# Antibody Fv variants against a MazZ domain protein

The target was a bacterial dATP/dGTP diphosphohydrolase MazZ domain-containing protein.

Target sequence: MIFDLIQHLRRQSTFSQATFGPGERTLGNLDHIRKELIEIEKDPHDLKEWVDVMLLAFDGAMRHGYSPEAISATIMAVQTRNENRIWPDWRTMSHDHAIEHDRTADDVKAEVPQ

Starting Fv, with each chain numbered sequentially: VH: QVQLQQPGTDLVKPGASVKLSCKASGYTFSSDYIHWVKQRPGQGLEWIGNINFEAGYSNQNEKFKNKATLTVDKSSSTAYMHLSSLTSEDSAVYYCAIDIDDFLYWGQGTTLTVSS VL: DIVMTQSQKFMSTSVGDRVSVTCKASQNILNVVAWYQQKPGQSPKALIYSASIRYSGVPDRFTGSGSGTDFTLTISDVQSEDLTEYFCEQYFRTQTTFGGGTKLEIK

The two are predicted to dock like this:
């Protein structure tokens, strides 16, 4: 069986609406994500905990009215934008903090919708 | 093999209600949605809403929230749209459609005429 | 709501010509656009999805292009059966919207 992200997102949306009810539910969803981040810190080698964060983020996006197709297209667009950004040399940066892209080249015209 | 069957015409009086049907065959419903679309004569297409057969959960264009109600009957594989308080502005062709595995299937449409 | 605008309601063309139907979205929707053909008295027929991918069975003379806000359906070597109406659709939002349509007419 081949995994299809768009079909998965349709399945996930149906389950989430039936189980947790309708609505944007933004604050509750973010609270759940924070709890899953704590579980990742306890056991970063447990793939299920990383996947739980992914599923919660998908649910949040769909509850804000984005289609599965929009999510799929936006994943690709964000990946391309990140590839076109200029990043500092990671070997000179802290491994315990997020690395931020070099904003002096922000006039590059890769655009991702909100 | 998937087919959406809709009655060809319906004639109703102003102020009445009507229940339009869309019967699916050749498909077992799961996480897919049936969409309803309105087309007035000589005009474009307008999305009314959709409904999931499995859960009965629906999304609806706010413009139609007091006009249209979407329901499903899983046992007969039929989606329904109830239109209330009919006026001449509700005279239109109403299509149902479903997107399955990158194929889009449309019913043939029901022509609704609201006339005194 | 995302508004899809087809600025030309009517376009004149001849059999054998190349014609382009345009559609503009009110905001960036990436490539999440479909195109439909509708002949008089018939239901819509899907031609293109994801801005540029033809549905199975759609002739090669139909091509879609564009990304972001500006989208184009191009018909090369127009046939007499192509002289009908075309709609764009965004499905970036769950609440989908359609363009007003463009009718191709014989010149």
């Amino acid at each position: 069986m081949i995994f299809d992200l768009i079909q998965h997102l349709r399945r996930q949306s149906t389950f989430s609406q039936a189980t947790f009810g309708p609505g944007e539910r933004t604050l509750g969803n973010l609270d759940h994500i924070r709890k899953e981040l704590i579980e990742i810190e306890k056991d970063p080698h447990d793939l299920k905990e990383w996947v739980d964060v992914m599923l919660l983020a998908f649910d949040g996006a769909m509850r804000h009215g984005y289609s599965p197709e929009a999510i799929s297209a936006t994943i690709m667009a964000v990946q391309t934008r990140n590839e076109n950004r200029i990043w500092p040399d990671w070997r000179t940066m802290s491994h315990d903090h997020a690395i931020e892209h070099d904003r002096t080249a922000d006039d590059v015209k890769a655009e991702v919708p909100q | 093999q998937v087919q959406l069957q809709q009655p060809g015409t319906d004639l109703v009086k102003p102020g009445a209600s009507v229940k339009l049907s869309c019967k699916a065959s050749g498909y077992t419903f799961s996480s897919d949605y049936i969409h309803w679309v309105k087309q007035r004569p000589g005009q474009g297409l307008e999305w009314i809403g959709n409904i999931n057969f499995e859960a009965g959960y629906s999304n609806q264009n706010e413009k139609f929230k007091n006009k249209a109600t979407l329901t499903v009957d899983k046992s007969s594989s039929t989606a329904y749209m109830h239109l209330s308080s009919l006026t001449s502005e509700d005279s239109a062709v109403y299509y149902c459609a479903i997107d399955i595995d990158d194929f889009l299937y449309w019913g043939q449409g029901t022509t609704l005429t609201v006339s005194s | 709501d995302i508004v899809m605008t087809q600025s030309q309601k009517f376009m004149s063309t001849s059999v054998g010509d190349r014609v382009s139907v345009t559609c503009k979205a009110s905001q960036n929707i990436l490539n999440v656009v479909a195109w439909y053909q509708q002949k008089p008295g018939q239901s819509p027929k899907a031609l293109i999805y994801s801005a540029s991918i033809r549905y199975s069975g759609v002739p090669d003379r139909f091509t879609g292009s564009g990304s972001g806000t500006d989208f184009t359906l191009t018909i090369s070597d127009v046939q007499s059966e192509d002289l009908t109406e075309y709609f764009c659709e965004q499905y970036f939002r769950t609440q989908t919207t359609f363009g007003g349509g463009t009718k191709l007419e014989i010149k």

All structures and binding outcomes described here were computed, not measured.

## Variant 1: VL Leu30Val, Val32Arg, Phe92Gln

In the starting parent, VL Leu30 lay against target Ala73, Thr74, Ala77 and Pro113, and VL Val32 against Glu69. VL Phe92 covered target Tyr66, Ala70 and Pro113, and its backbone hydrogen-bonded to Ser67.

Predicted affinity fell sharply, and no reliable binding pose emerged. Bringing polar side chains to a largely nonpolar patch may have been responsible.

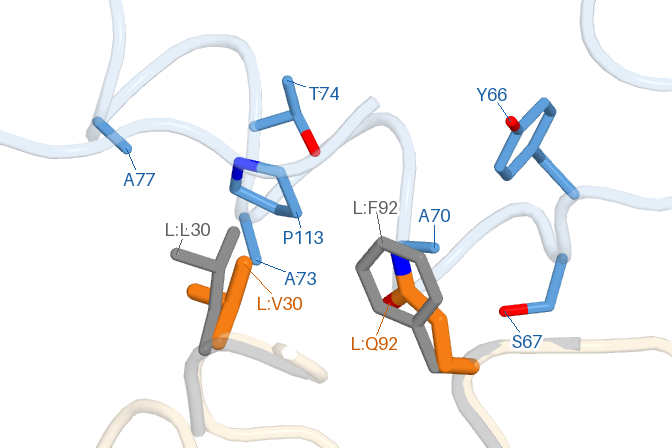
VL Phe92Gln and Leu30Val overlaid on the parent's pose near target Tyr66, Ala70 and Ala73, with old side chains gray, new ones orange and target residues blue. Each close-up shows one of several predicted models, with close polar atoms joined by dashes; a bond that most other predictions lack is treated as absent in the text.

## Variant 2: VH Ser31Gln; VL Tyr91Leu, Phe92Asn, Arg93Met

VH Ser31 touched target Arg11. Flanking VL Phe92, Tyr91 contacted target Glu69 and bonded through its backbone to Ser67, while Arg93 hydrogen-bonded to target Tyr66 and the His64 backbone.

The predicted loss was large, with the complex left uncertain. Methionine cannot reproduce arginine's hydrogen bonds, and removing both aromatic rings probably disturbed CDR-L3 further.

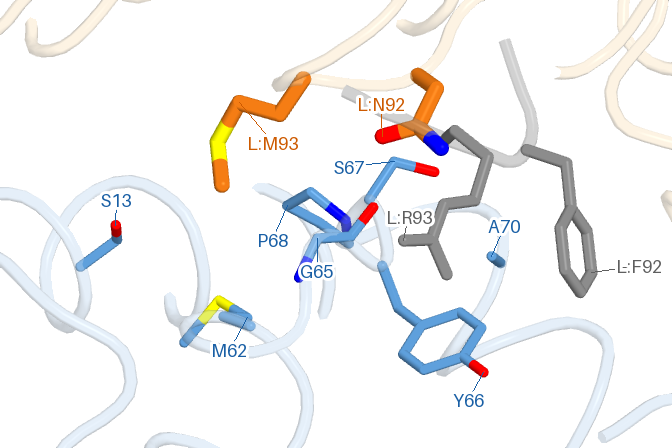
VL Arg93Met and Phe92Asn overlaid on the parent's pose near target Gly65, Tyr66 and Ser67.

## Variant 3: VH Ser31Arg; VL Asn28Tyr, Leu30Arg

VH Ser31 sat beside target Arg11, while VL Asn28 and Leu30 both met target Pro113.

Predicted binding was greatly reduced, and the Fv could not be placed reliably. Plausibly, VH Arg31 repelled the target's arginines, while VL Arg30 was ill suited to an alanine-rich helix face.

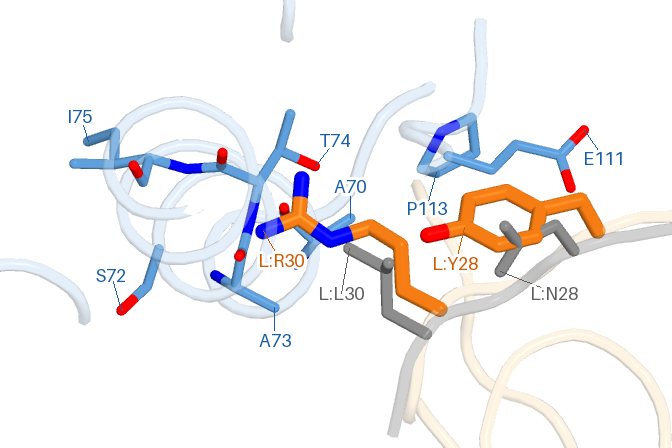
VL Leu30Arg and Asn28Tyr overlaid on the parent's pose near target Ala73, Thr74 and Pro113.

## Variant 4: VH Asp32Tyr; VL Leu30Gly, Phe92Tyr

VH Asp32 grazed target Arg10. VL Leu30 and Phe92 covered the target patch around Ala70, Ala73 and Pro113.

Predicted affinity decreased. VL Tyr92 kept the phenylalanine's contacts and reached target Gln114, but VL Gly30 only brushed Pro113. VH Tyr32 grazed target Gln7, and VH Tyr57 lost its hydrogen bond to Gln17. Removing the leucine side chain entirely may have left the helix too bare.

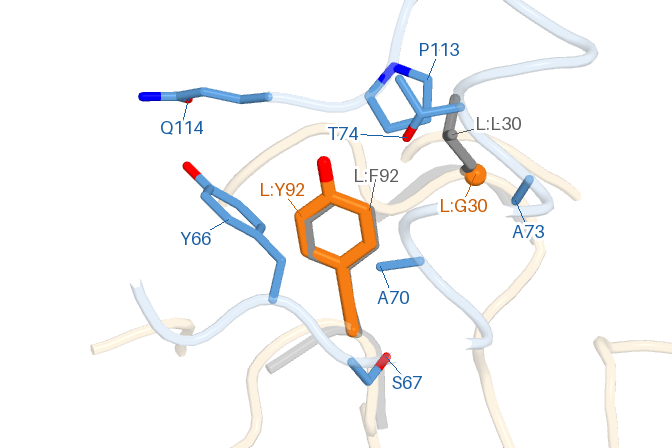
VL Phe92Tyr and Leu30Gly with target Tyr66, Ala70, Pro113 and Gln114.

## Variant 5: VH Ser31Tyr, Asp102Tyr; VL Val33Leu

VH Ser31 contacted only target Arg11. Neither VH Asp102 nor VL Val33 made a consistent contact.

Predicted binding was improved, and this variant became the parent. VH Tyr31 spread across target Arg10, Arg11 and Thr14, VH Tyr102 skimmed Asp4 and Ile6, and VL Leu33 stayed clear. An aromatic ring suits the long arginine side chains, so broader coverage is a plausible explanation, though no swap was tested alone.

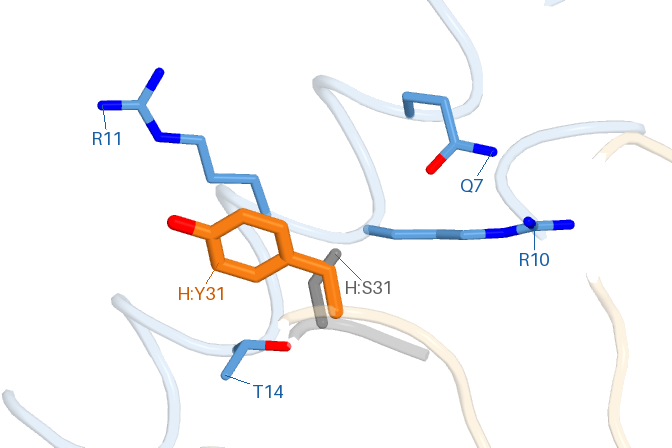
VH Ser31Tyr with target Gln7, Arg10, Arg11 and Thr14.

## Variant 6: VH Tyr31Asp, Tyr57Ala, Asp99Asn; VL Leu30Val

VH Tyr31 covered target Arg10, Arg11 and Thr14, and VH Tyr57 hydrogen-bonded to Gln17. VH Asp99 paired with target Arg10 but lay near the like-charged Glu69. VL Leu30 spanned target Ala73, Thr74, Ala77 and Pro113.

Predicted binding was essentially unchanged, so the parent stayed. VH Asp31 kept the tyrosine's partners and hydrogen-bonded to target Thr14, while VH Tyr33 bonded to Ser13. VH Ala57 still touched target Gln17, and VL Val30 kept Ala73 and Pro113. The salt bridges from VH positions 32 and 99 to target Arg10 disappeared, perhaps offset by the new bonds and less repulsion from Glu69.

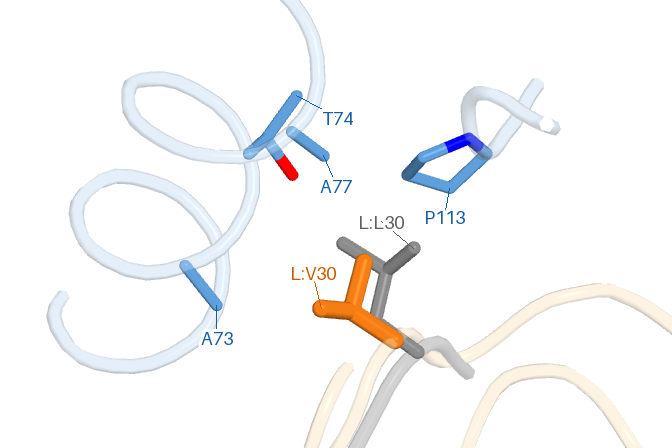
VL Leu30Val with target Ala73, Thr74, Ala77 and Pro113.

## Variant 7: VH Tyr31Thr, Tyr33Arg; VL Leu30Ile, Arg93Ser

VH Tyr31 lay over target Arg10 and Arg11, and VH Tyr33 grazed Ser13 and Thr14. VL Leu30 covered the target's Ala73 patch, and VL Arg93 hydrogen-bonded to His64, Gly65 and Tyr66.

The combination was predicted to be severely damaging and gave no trustworthy pose. Serine was probably too short to replace the arginine's bonds, and VH Arg33 may have added repulsion near target Arg10.

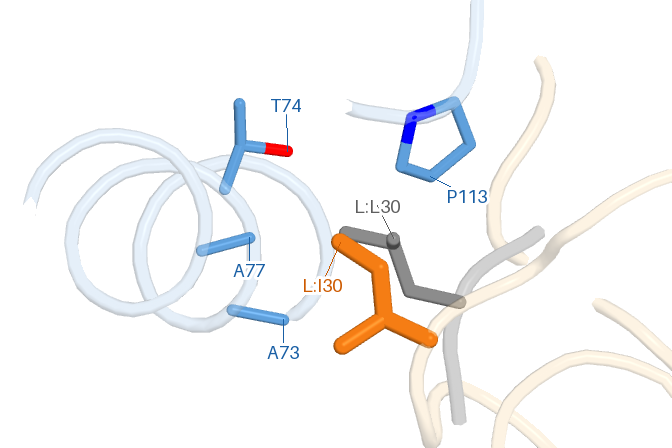
VL Leu30Ile with target Ala73, Thr74, Ala77 and Pro113.

## Variant 8: VH Ala55Glu; VL Asn28Asp, Val32Ile

VH Ala55 brushed target Thr14 and Ala18. VL Asn28 touched target Pro113, and VL Val32 touched Glu69.

Predicted affinity fell. VH Glu55 met target Thr14 and Ala18 more fully, and VL Ile32 added Ala73. However, VL Asp28 left target Pro113 and VL Leu30 lost Ala77. The added bulk or charge may have shifted CDR-L1.

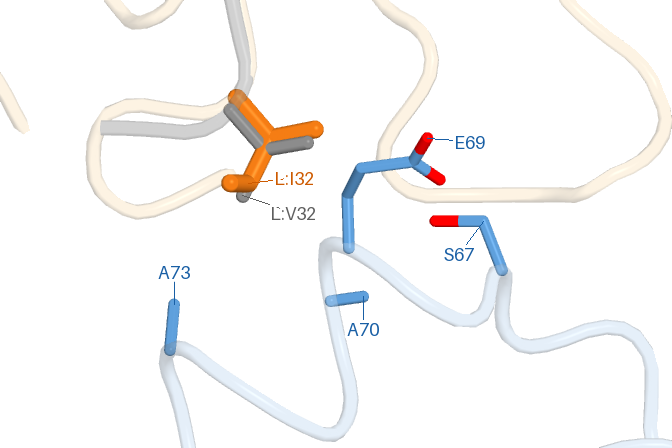
VL Val32Ile with target Ser67, Glu69, Ala70 and Ala73.

## Variant 9: VH Asp32Trp, Tyr57Glu, Tyr102Gly; VL Leu30Ala

VH Asp32 formed a salt bridge with target Arg10, VH Tyr57 bonded to Gln17, and VH Tyr102 skimmed Asp4 and Ile6. VL Leu30 lay along the target's Ala73 patch.

These swaps were predicted to be tolerated, without displacing the parent. VH Trp32 made no lasting contact, and VL Ala30 retained only target Pro113. VH Glu57 touched target Gln17 and Pro22, the VH Gly102 backbone bonded to Glu69, and VH Tyr33 bonded to Ser13. These additions may have balanced the losses.

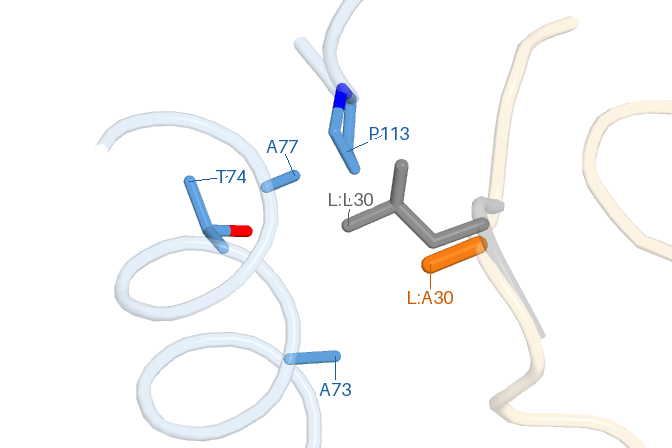
VL Leu30Ala with target Ala73, Thr74, Ala77 and Pro113.

## Variant 10: VL Ile29Gly, Tyr91Gly, Phe92Tyr

VL Ile29 had no regular target partner, whereas VL Tyr91 and Phe92 both bonded through their backbones to target Ser67.

Predicted affinity dropped steeply, and the binding mode was unresolved. VL Tyr92 had held its contacts in variant 4, so suspicion fell on the glycines, which could have loosened both loops.

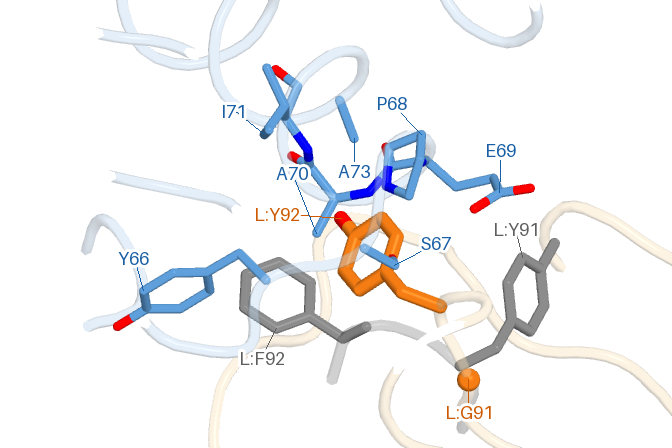
VL Phe92Tyr and Tyr91Gly overlaid on the parent's pose near target Tyr66, Ser67 and Glu69.

## Variant 11: VH Tyr33Asp, Phe53Leu, Ser58Thr; VL Gln95Arg

VH Tyr33 lightly touched target Ser13 and Thr14. The other three residues had no consistent contacts.

Predicted affinity increased, making this the new parent. None of the new side chains held a contact, but the VH Tyr31 backbone gained a hydrogen bond to target Thr14, and VH Tyr57 moved its bond from Gln17 to Ser13. The effect was probably indirect, and the contacts did not reveal which swap mattered.

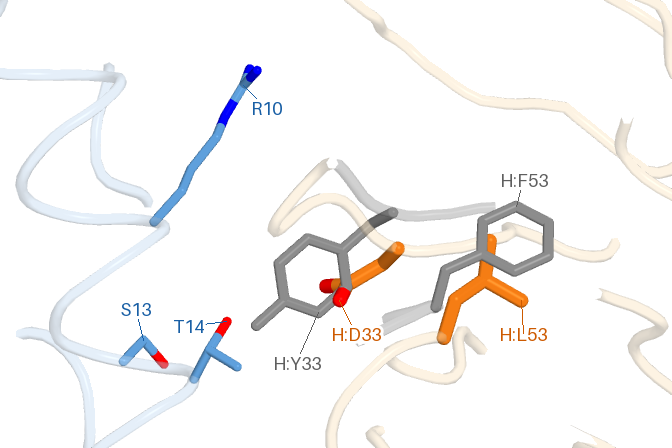
VH Tyr33Asp and Phe53Leu with target Arg10, Ser13 and Thr14.

## Variant 12: VH Ser30Thr, Ile34Met, Ile100Val

None of the three original residues regularly touched the target.

Predicted binding was about the same, and the parent was retained. The conservative replacements also stayed off the target, which likely explains the neutrality. VH Asn52 settled against target Thr14, while VH Tyr31 lost its backbone bond there.

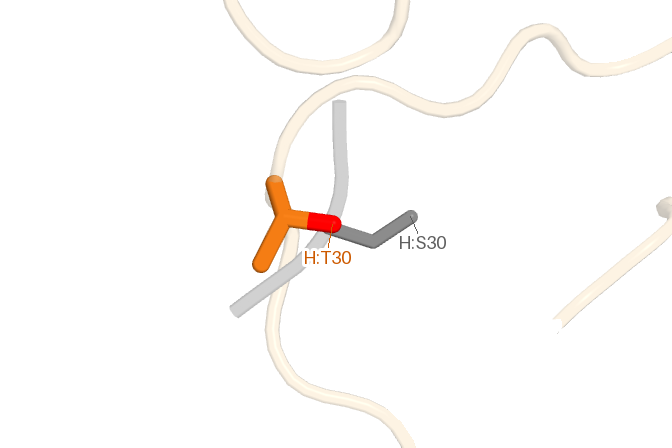
VH Ser30Thr, with no target residue near enough to draw.

## Variant 13: VH Ser30Thr, Asp32Glu, Phe103Leu

VH Asp32 was salt-bridged to target Arg10, while VH Ser30 and Phe103 had no stable contacts.

Predicted affinity held level, leaving the parent in place. VH Glu32 did not keep the bridge, and VH Tyr31 lost its bond to target Thr14. VH Thr30 grazed target Thr14, and VH Tyr57 leaned against Ser13. As in variants 6 and 9, the bridge appeared dispensable.

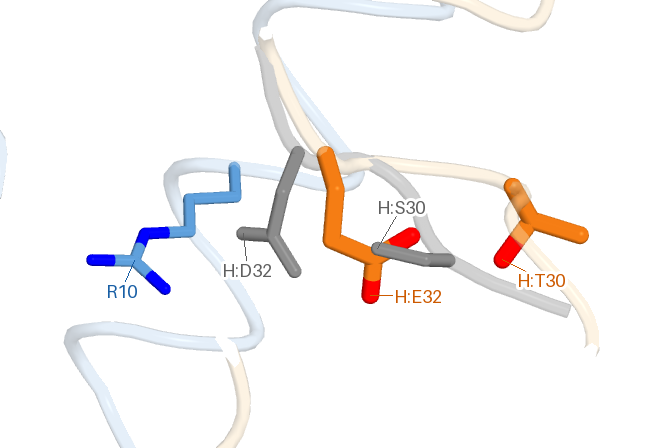
VH Asp32Glu and Ser30Thr with target Arg10.

## Variant 14: VH Tyr31Trp, Tyr102Pro; VL Leu30Ile, Phe92Ser

VH Tyr31 contacted target Arg10, Arg11 and Thr14, and VH Tyr102 now hydrogen-bonded to Asp4. VL Leu30 covered the target's Ala73 patch, and VL Phe92 rested against Tyr66 and Ala70.

A large predicted loss followed. VH Trp31 lost target Thr14, VH Pro102 lost Asp4, and VL Ile30 lost Ala77. VL Ser92 kept the backbone bonds to target Ser67 but not the ring's contacts, and VL Arg93 released His64 and Gly65. The ring may therefore both cover the target and help position its neighbor.

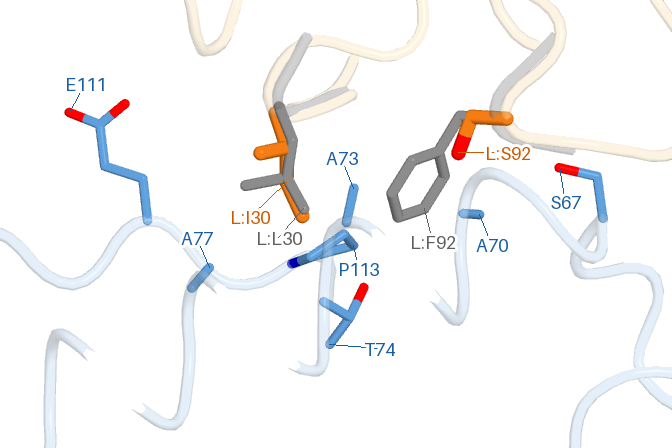
VL Phe92Ser and Leu30Ile with target Ser67, Ala70, Ala73 and Pro113.

## Variant 15: VH Tyr31Leu; VL Tyr91Phe, Phe92Glu, Arg93Phe

VH Tyr31 lay along the target's Arg10 helix. VL Tyr91, Phe92 and Arg93 together gripped the target's His64–Ser67 segment.

Predicted binding was drastically reduced, with no dependable pose. VL Glu92 would bring a charge to a nonpolar site near target Glu69, and the VL Phe93 side chain cannot donate conventional hydrogen bonds. Either could have contributed.

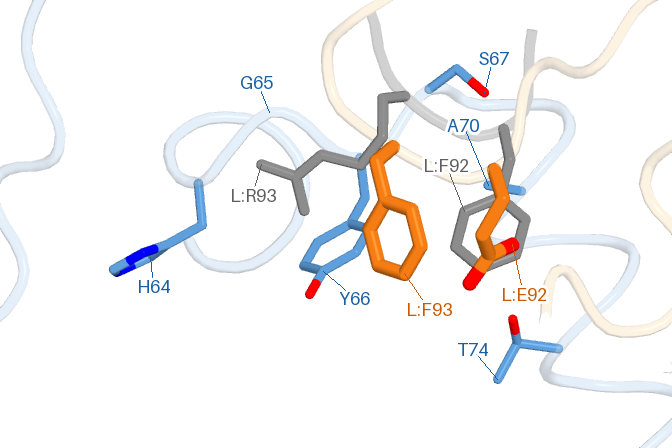
VL Phe92Glu and Arg93Phe overlaid on the parent's pose near target His64, Gly65, Tyr66 and Ser67.

## Variant 16: VH Asp32Asn, Tyr57Val; VL Arg93Ala

VH Asp32 paired with target Arg10, and VH Tyr57 bonded to Ser13 and touched Gln17. VL Arg93 bonded to target Tyr66 and the His64 and Gly65 backbones.

The swaps were predicted to be damaging. VH Asn32 only grazed target Arg10, VH Val57 kept just Gln17, and VH Tyr31 lost its Thr14 bond. VL Ala93 merely brushed target Gly65. Since VH positions 32 and 57 had accepted other swaps, losing the arginine was the likeliest cause.

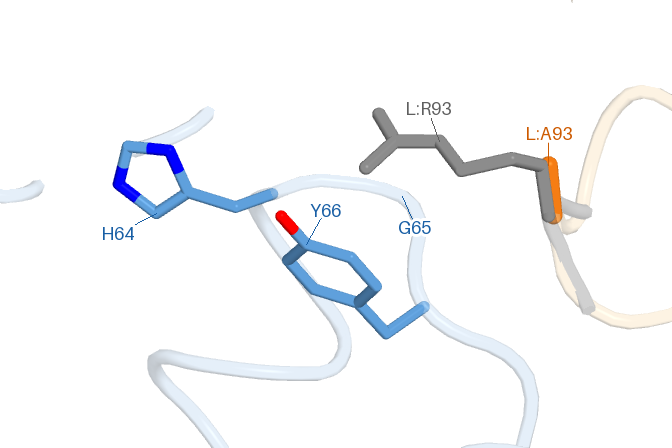
VL Arg93Ala with target His64, Gly65 and Tyr66.

## The final design

Variant 11 was the best overall, carrying VH Ser31Tyr, Tyr33Asp, Phe53Leu, Ser58Thr and Asp102Tyr with VL Val33Leu and Gln95Arg. Its predicted binding was greatly improved over the start, although the modelled interface was only moderately confident.

Final Fv: VH: QVQLQQPGTDLVKPGASVKLSCKASGYTFSYDDIHWVKQRPGQGLEWIGNINLEAGYTNQNEKFKNKATLTVDKSSSTAYMHLSSLTSEDSAVYYCAIDIDYFLYWGQGTTLTVSS VL: DIVMTQSQKFMSTSVGDRVSVTCKASQNILNVLAWYQQKPGQSPKALIYSASIRYSGVPDRFTGSGSGTDFTLTISDVQSEDLTEYFCEQYFRTRTTFGGGTKLEIK

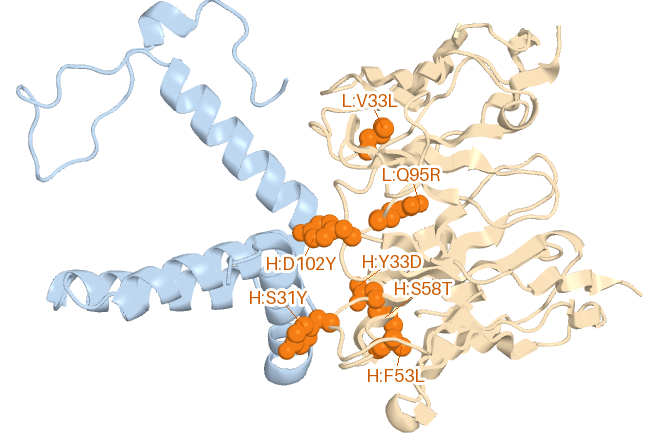
The final complex, with the target pale blue, the Fv pale orange and side chains that differ from the start as orange spheres.

## What this target wants from a binder

The predictions favored preserving CDR-L3 against the target's His64–Ala70 stretch: Tyr at VL 91, a nonpolar aromatic ring at VL 92 and a long hydrogen-bond donor, Arg, at VL 93. Backbone bonds from this loop to target Gly65 and Ser67 completed the grip. Every variant altering VL 91–93 gave a predicted loss, though always alongside other swaps. In CDR-L1, they favored keeping Asn28 and Val32, with an aliphatic residue at VL 30. Leu covered the target helix best, while Val and Ala were tolerated in combinations.

The heavy chain offered more freedom. The predictions favored a VH 31 side chain spanning target Arg10, Arg11 and Thr14, as Tyr and Asp did, with VH Asn52 and Tyr57 supplying hydrogen bonds along the same helix. VH 32, 57, 99 and 102 each accepted replacement in some combination. The changes to avoid, on these predictions, were arginines near the target's Arg10 and Arg11, charged or polar replacements on its Tyr66–Ala77 face, and glycines in the contacting light-chain loops.